# Side-chain changes in a nanobody directed at a LytTR-type domain

The target was an HTH LytTR-type domain-containing protein from Jiulongibacter sediminis, possibly a single domain of it. The binder was a 113-residue nanobody.

Target sequence: MSNGNSINCKMQTNMKTSIHVGGRMAFNPTEIAWLEADINYTRIHLISGRKTVVATTLGVLEERFKAYGFVRPNRKAVVNKQFILKTEEKSLLLKDQTQLTISRRREVVL

Starting nanobody: DVQLVESGGGLVQPGGSLRLSCAASESLFSLYFWAWYRQGPGEQRELVAVILDDGTSLYADSVKGRFTISRDNAKNMVYLLMSNLRPEDTAVYYCNRPFGKPWGQGTQVTVSS

Co-folded model of the target and the binder:
């Protein structure tokens, strides 16, 4: 099996799946690790290790990314399911070692 | 702490190829994403490529079509096959998990005209 299987080749041609996040920025959903609410903005954690901020609310971004495998374990975070390392009864551990609480209303199916 | 050992760098002419290797001492290797970064003289470290746990690969625009990232979960190895190398690819190359620390020593790639 070649490195970068057939899916990898298709991703190069699927550049149009960028989702607008605000501030004239758009990202392919696979670039985003998780979204973090702050008092006045949403912080976007990219899988590259970079972080950026937008004024778009977490709730709005949750809806934009819902179809792309993102879940909301609590009021402060929306997470790419693929970035989850472990799921426990009341928490998630992310691949960057961030630990997030799962609120009772937002039980996450993984 | 995860230990990361990069190797395979060297001096190469423009248009040449190199294959970088990274040995990672991580027991959960197969569950993580792995990435290659590079840092040129006086520059900030930048993402070159990332390979997800399902084998999906993403590339910086500057290297698409020339570089291929791969992983071997049985050996805890990450690879970067670099083809059609150009002088601007000259840098120290590092592997890591996204957001990972600490960094290894890296492996120098020099593409001289």

The site on the target included helical residues Thr30, Gln82 and Phe83, strand residues Leu46, Gly49, Leu85 and Gln97, and loop residues Ile47, Ser48, Lys95 and Asp96. Numbering runs sequentially along each chain rather than by an antibody scheme. All structures and outcomes here were computed, and none was measured.

Each variant changed a nanobody residue and was compared with the parent sequence, the best design up to that point.

## Pro98Val

Scoring of Pro98Val placed its predicted binding above that of the starting nanobody. In CDR3, proline had only grazed target Ile47, whereas valine packed against it, and the binding pose shifted. The branched hydrocarbon probably suited this nonpolar neighbour, although removing proline's backbone constraint may also have helped. This variant became the parent sequence.

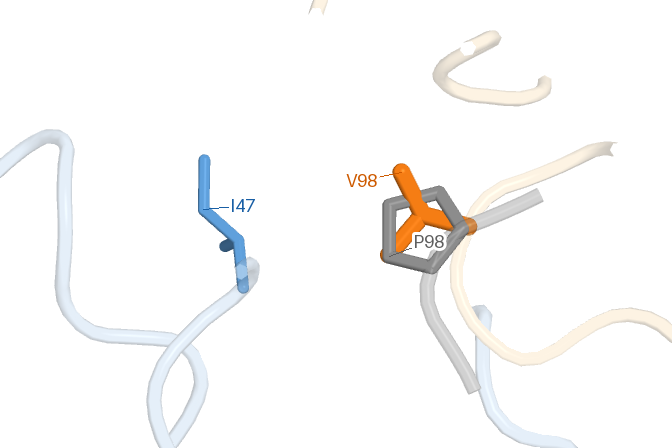
Pro98Val beside target Ile47, with the old side chain gray, the new one orange and target residues blue. Dashes in these pictures mark polar contacts in a single prediction; the discussion ignores those that don't recur across predictions.

## Thr56Ile

From what the model said, Thr56Ile likely had no effect on binding. This CDR2 threonine had touched target Met11 in the starting design but had no consistent partner in the parent. Isoleucine found none either, despite a shift in pose, so the extra hydrophobic surface apparently went unused. Thr56 stayed.

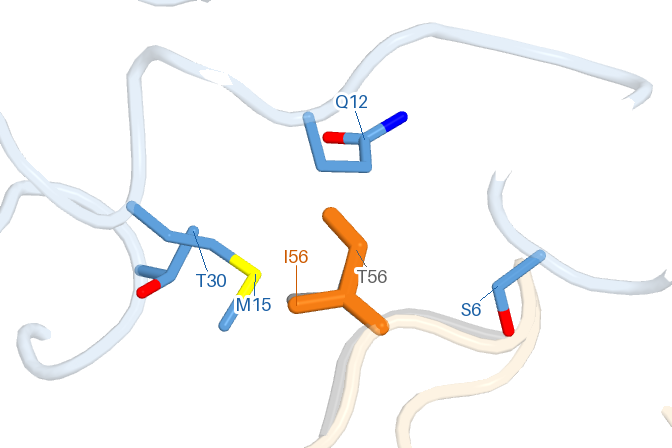
Thr56Ile near target Ser6, Gln12, Met15 and Thr30, with the parent superposed on the new pose.

## Leu31Tyr

The predicted verdict on Leu31Tyr was a loss. CDR1 Leu31 had rested against target Leu85 while its backbone hydrogen-bonded to target Lys95. Tyrosine kept that bond but gave up the packing, suggesting that a long, flat ring fitted Leu85 less well than leucine did. The change was dropped.

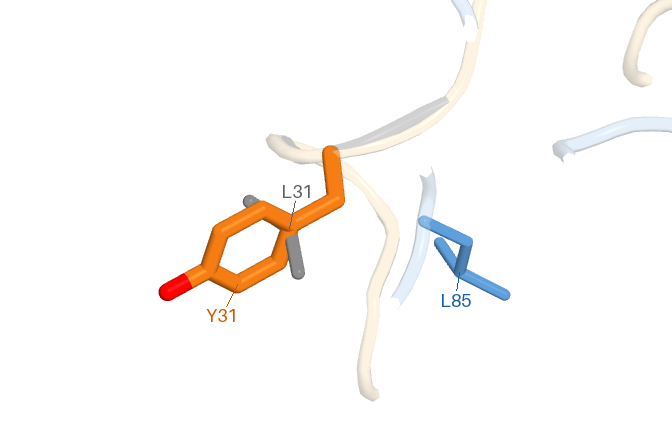
Leu31Tyr and target Leu85, with the parent superposed on the new pose.

## Arg97Ser

Introduced into this binder, Arg97Ser was a large setback for predicted binding. The CDR3 arginine had only brushed target Gln97, yet with serine the model could not place the nanobody reliably. So faint a contact did not explain the result; the long, charged side chain may have supported the loop itself. Arg97 was retained.

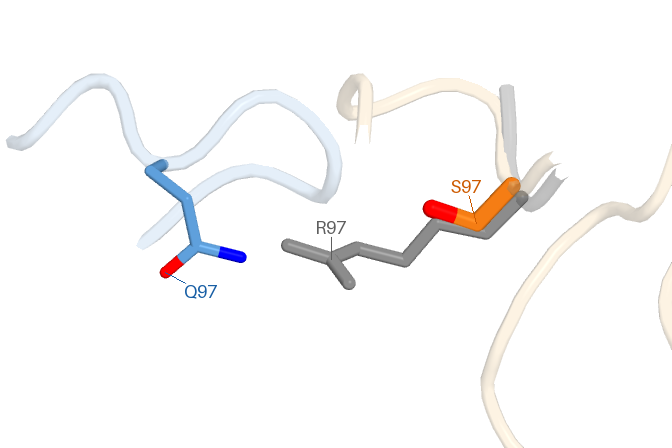
Arg97Ser near target Gln97, with the variant placed in the parent's pose.

## Leu52Ala

With Leu52Ala in place, the target was predicted to be engaged far worse than by the parent sequence. Leu52, in CDR2, had lightly touched target Ile47 and Gln82, and the alanine variant gave no dependable complex. Leucine's bulk may have braced the adjacent binder residues Asp53 and Asp54, which both hydrogen-bonded to Gln82. Leucine stayed.

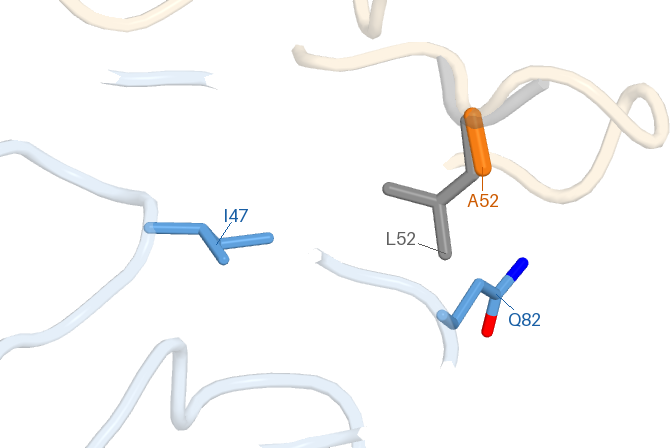
Leu52Ala near target Ile47 and Gln82, with the variant placed in the parent's pose.

## Phe33Gln

Scoring put Phe33Gln far below the parent sequence in predicted binding. The CDR1 phenylalanine had nestled against target Ile47, Gln82, Phe83 and Lys95, while glutamine left the binding arrangement uncertain. A flexible amide was probably a poor substitute for a broad ring against this largely nonpolar patch. The change was discarded.

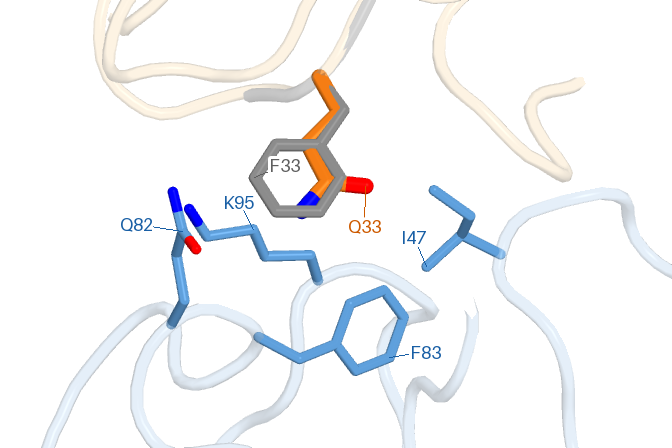
Phe33Gln among target Ile47, Gln82, Phe83 and Lys95, with the variant placed in the parent's pose.

## Leu52Val

According to the model, Leu52Val likely diminished binding greatly. Valine kept leucine's glancing contacts with target Ile47 and Gln82 and also brushed target Thr30, so the contacts did not account for the loss. Together with the alanine result, this suggested that CDR2 needed leucine's length or shape here. Leu52 was kept.

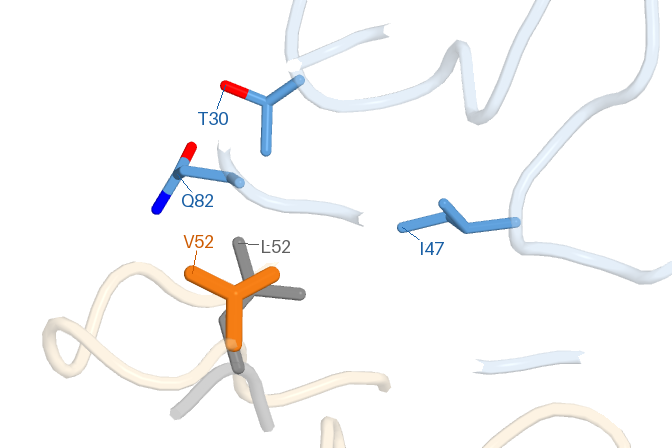
Leu52Val beside target Thr30, Ile47 and Gln82.

## Tyr32Thr

For Tyr32Thr, the computed verdict was a large loss. CDR1 Tyr32 had lain against target Leu85 and Lys95 and hydrogen-bonded to target Gln97. With threonine, no reliable pose emerged. Although it also carried a hydroxyl, it was probably too short to reproduce either the packing or the bond, and it was not adopted.

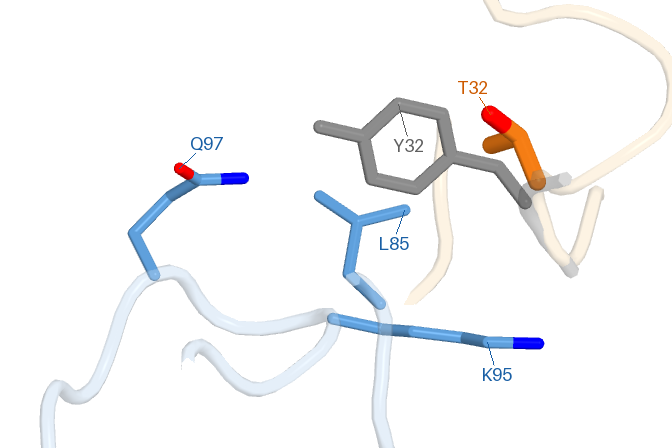
Tyr32Thr near target Leu85, Lys95 and Gln97, with the variant placed in the parent's pose.

## Phe99Trp

Phe99Trp was a major setback for modelled binding. CDR3 Phe99 had packed against target Ile47, Gly49, Phe83 and Asp96. Tryptophan kept Gly49 and Asp96 and formed a hydrogen bond to the Ile47 backbone, but lost the packing with Ile47 and Phe83. The larger ring may have been hard to accommodate, and the new bond evidently did not compensate. Phe99 stayed.

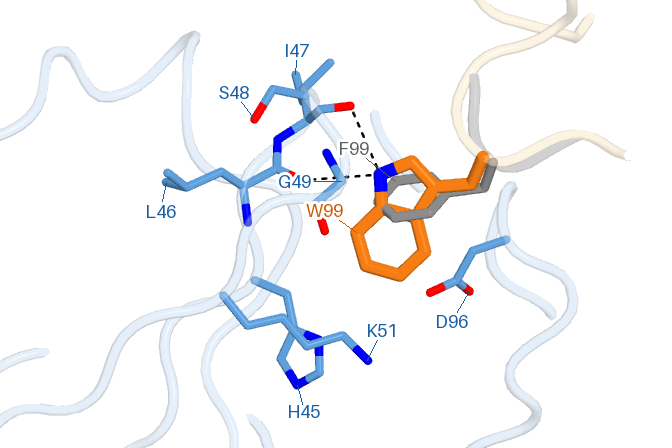
Phe99Trp beside target His45, Leu46, Ile47, Ser48, Gly49, Lys51 and Asp96.

## Tyr32Phe

With Tyr32Phe, predicted engagement of the target was much poorer than with the parent sequence. The complex could no longer be modelled with confidence. Phenylalanine kept the ring that had met target Leu85 and Lys95 but lacked the hydroxyl, pointing to the hydrogen bond with target Gln97 as a likely contributor. Tyrosine was retained.

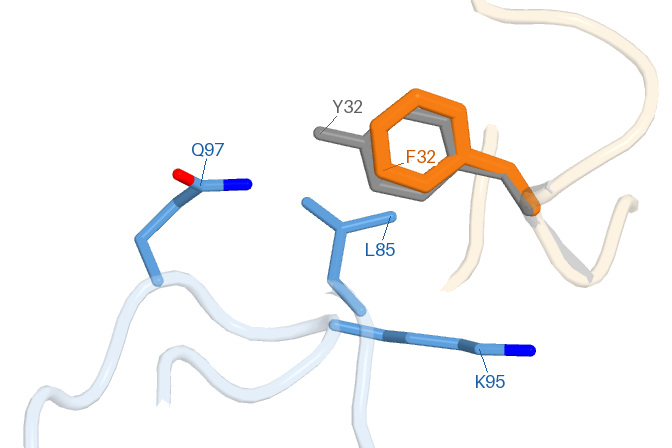
Tyr32Phe near target Leu85, Lys95 and Gln97, with the variant placed in the parent's pose.

## Val98Ile

Scoring of Val98Ile left its expected binding far below the parent's. Valine had fitted against target Ile47, but the isoleucine variant had no trustworthy pose. Since both residues are nonpolar and beta-branched, the extra carbon may have crowded the interface or CDR3 itself. The change was set aside.

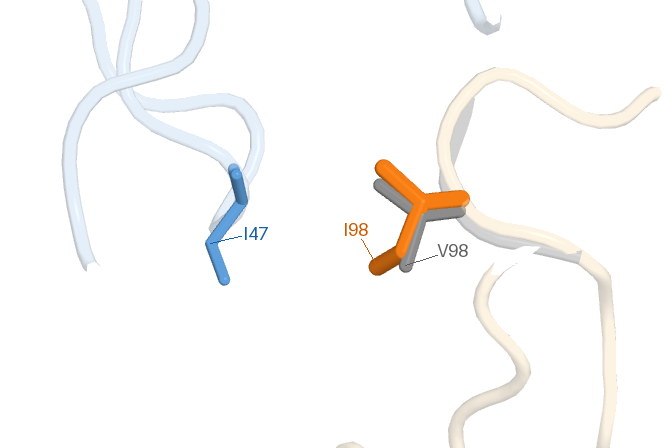
Val98Ile near target Ile47, with the variant placed in the parent's pose.

## Val98Ala

The model indicated that Val98Ala likely weakened binding severely. Again the nanobody could not be positioned reliably. A lone methyl group was probably too small to replace valine against target Ile47. Proline, alanine and isoleucine had all fared worse than valine, suggesting a narrow preference for size and shape. Val98 remained.

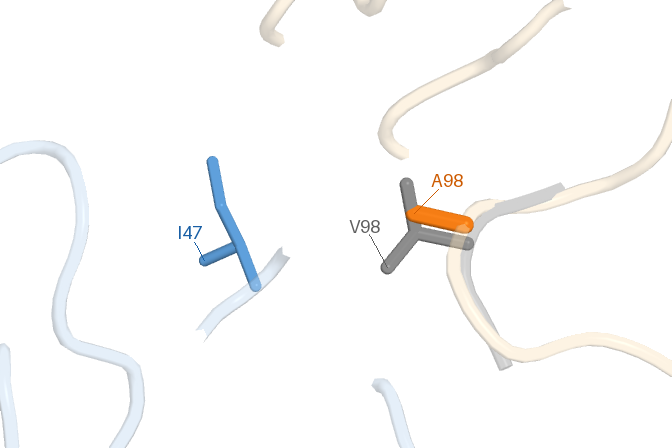
Val98Ala near target Ile47, with the variant placed in the parent's pose.

## Phe99Val

The predicted verdict on Phe99Val was neutral. Valine kept the contact with target Asp96 but lost those with Ile47, Gly49 and Phe83. The pose shifted, and binder Phe33 also came away from target Ile47. The contacts did not explain this tolerance, but it suggested that tryptophan had suffered from its bulk more than from lost packing. The parent sequence was unchanged.

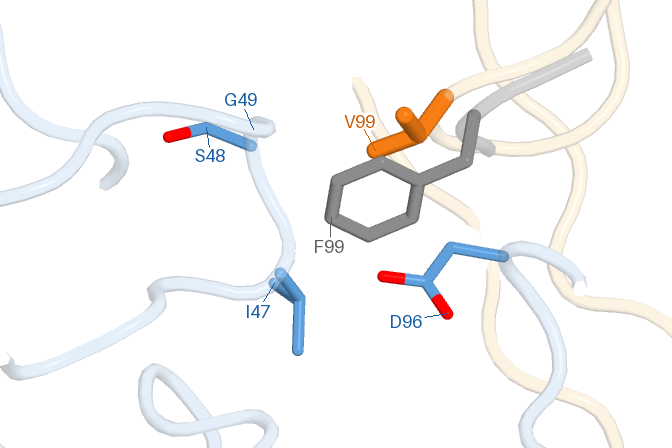
Phe99Val near target Ile47, Ser48, Gly49 and Asp96, with the parent superposed on the new pose.

## Phe33Tyr

Introduced into the parent, Phe33Tyr was an improvement for predicted binding. Tyrosine preserved the ring's packing against target Ile47, Gln82, Phe83 and Lys95. Its hydroxyl may have suited the polar ends of Gln82 and Lys95, but no new hydrogen bond appeared, so the cause of the gain remained uncertain. This variant, carrying Pro98Val + Phe33Tyr, became the parent sequence.

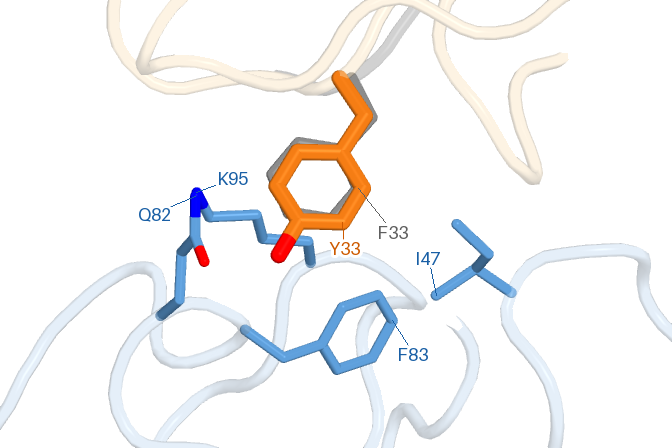
Phe33Tyr among target Ile47, Gln82, Phe83 and Lys95.

## Tyr32Leu

With Tyr32Leu in place, the target was engaged less well than by the new parent in the model. Leucine only skimmed target Leu85, losing tyrosine's packing with Lys95 and its hydrogen bond to Gln97. This fitted a need for both the ring and its polar tip. The penalty was milder than for threonine or phenylalanine, though those had been made in a different parent. Tyr32 stayed.

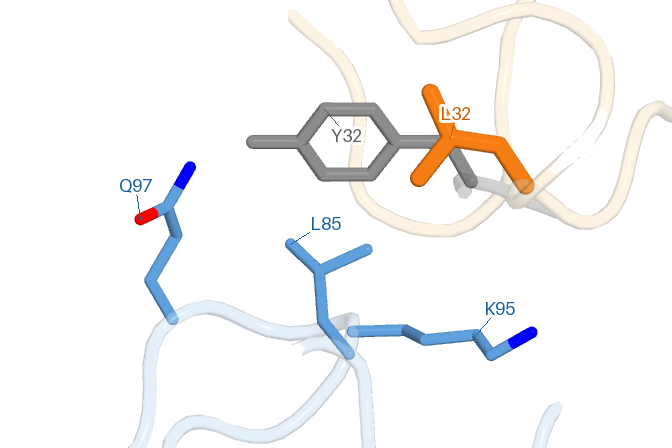
Tyr32Leu beside target Leu85, Lys95 and Gln97.

## Leu31Trp

Scoring placed Leu31Trp far beneath the parent sequence in predicted binding. Leucine had provided packing with target Leu85 and a backbone hydrogen bond to target Lys95, whereas tryptophan yielded no well-defined complex. As with tyrosine, a bulky aromatic group seemed ill suited to this spot. Leu31 was kept.

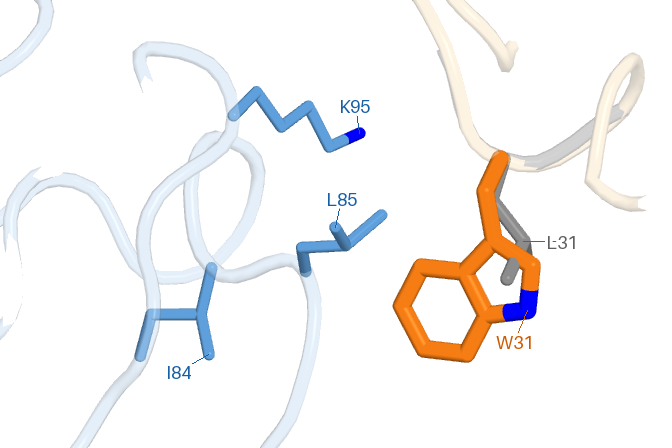
Leu31Trp near target Ile84, Leu85 and Lys95, with the variant placed in the parent's pose.

## Tyr33Gly

From the model's prediction, Tyr33Gly likely reduced binding sharply. Glycine removed the whole side chain that had met target Ile47, Gln82, Phe83 and Lys95, and no credible pose was found. It may also have loosened CDR1. Like glutamine earlier, it pointed to a need for an aromatic ring here, and it was discarded.

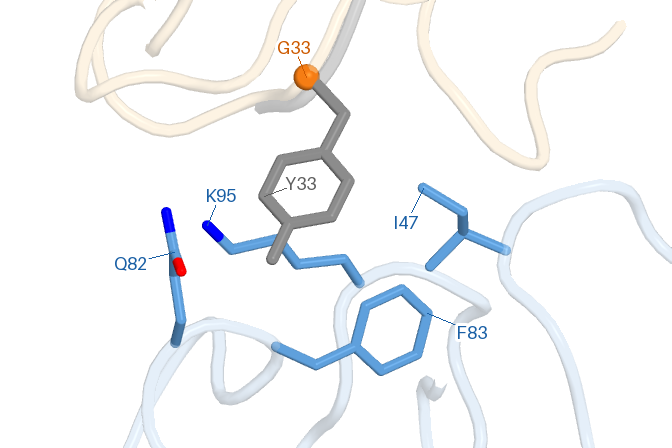
Tyr33Gly near target Ile47, Gln82, Phe83 and Lys95, with the variant placed in the parent's pose.

## The resulting design and the target's preferences

The best design carried Pro98Val + Phe33Tyr. Its predicted binding was far better than that of the starting nanobody, and its interface was modelled with confidence.

Final nanobody: DVQLVESGGGLVQPGGSLRLSCAASESLFSLYYWAWYRQGPGEQRELVAVILDDGTSLYADSVKGRFTISRDNAKNMVYLLMSNLRPEDTAVYYCNRVFGKPWGQGTQVTVSS

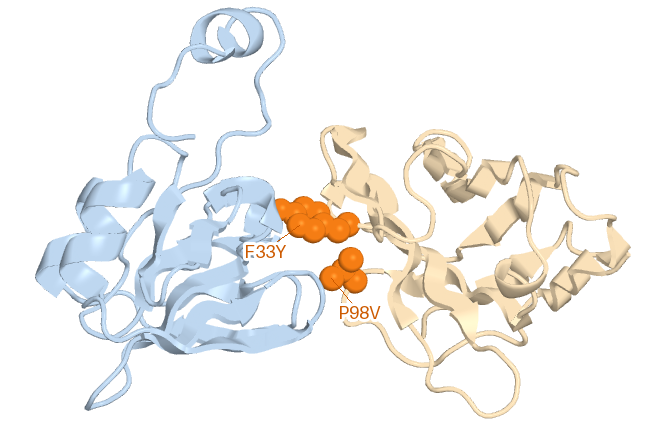
The whole final complex, with the target pale blue, the nanobody pale orange and the changed side chains, Tyr33 and Val98, as orange spheres.

The predictions favored an interface carried largely by CDR1. Binder position 33 needed an aromatic ring, preferably tyrosine, against target Ile47, Gln82, Phe83 and Lys95. Position 32 did best as tyrosine, spanning target Leu85 and Lys95 and bonding to Gln97, and position 31 as leucine beside target Leu85. In CDR3, valine was preferred at 98, near target Ile47, while 99 accepted phenylalanine or valine.

In the final model, binder Asp53 and Asp54 hydrogen-bonded to target Gln82, and Asp53 formed a salt bridge with target Lys95. Binder Leu47 rested on target Ser48, and binder Leu58 on target Ile47. None of these binder residues was varied, so their importance was untested.

Added hydrophobicity at binder position 56 brought no predicted benefit. The predictions argued against large rings at 31, tryptophan at 99, losing the ring at 33, and going either larger or smaller than valine at 98. They also disfavored shortening binder Leu52 or Arg97, even though both made only faint contact with the target.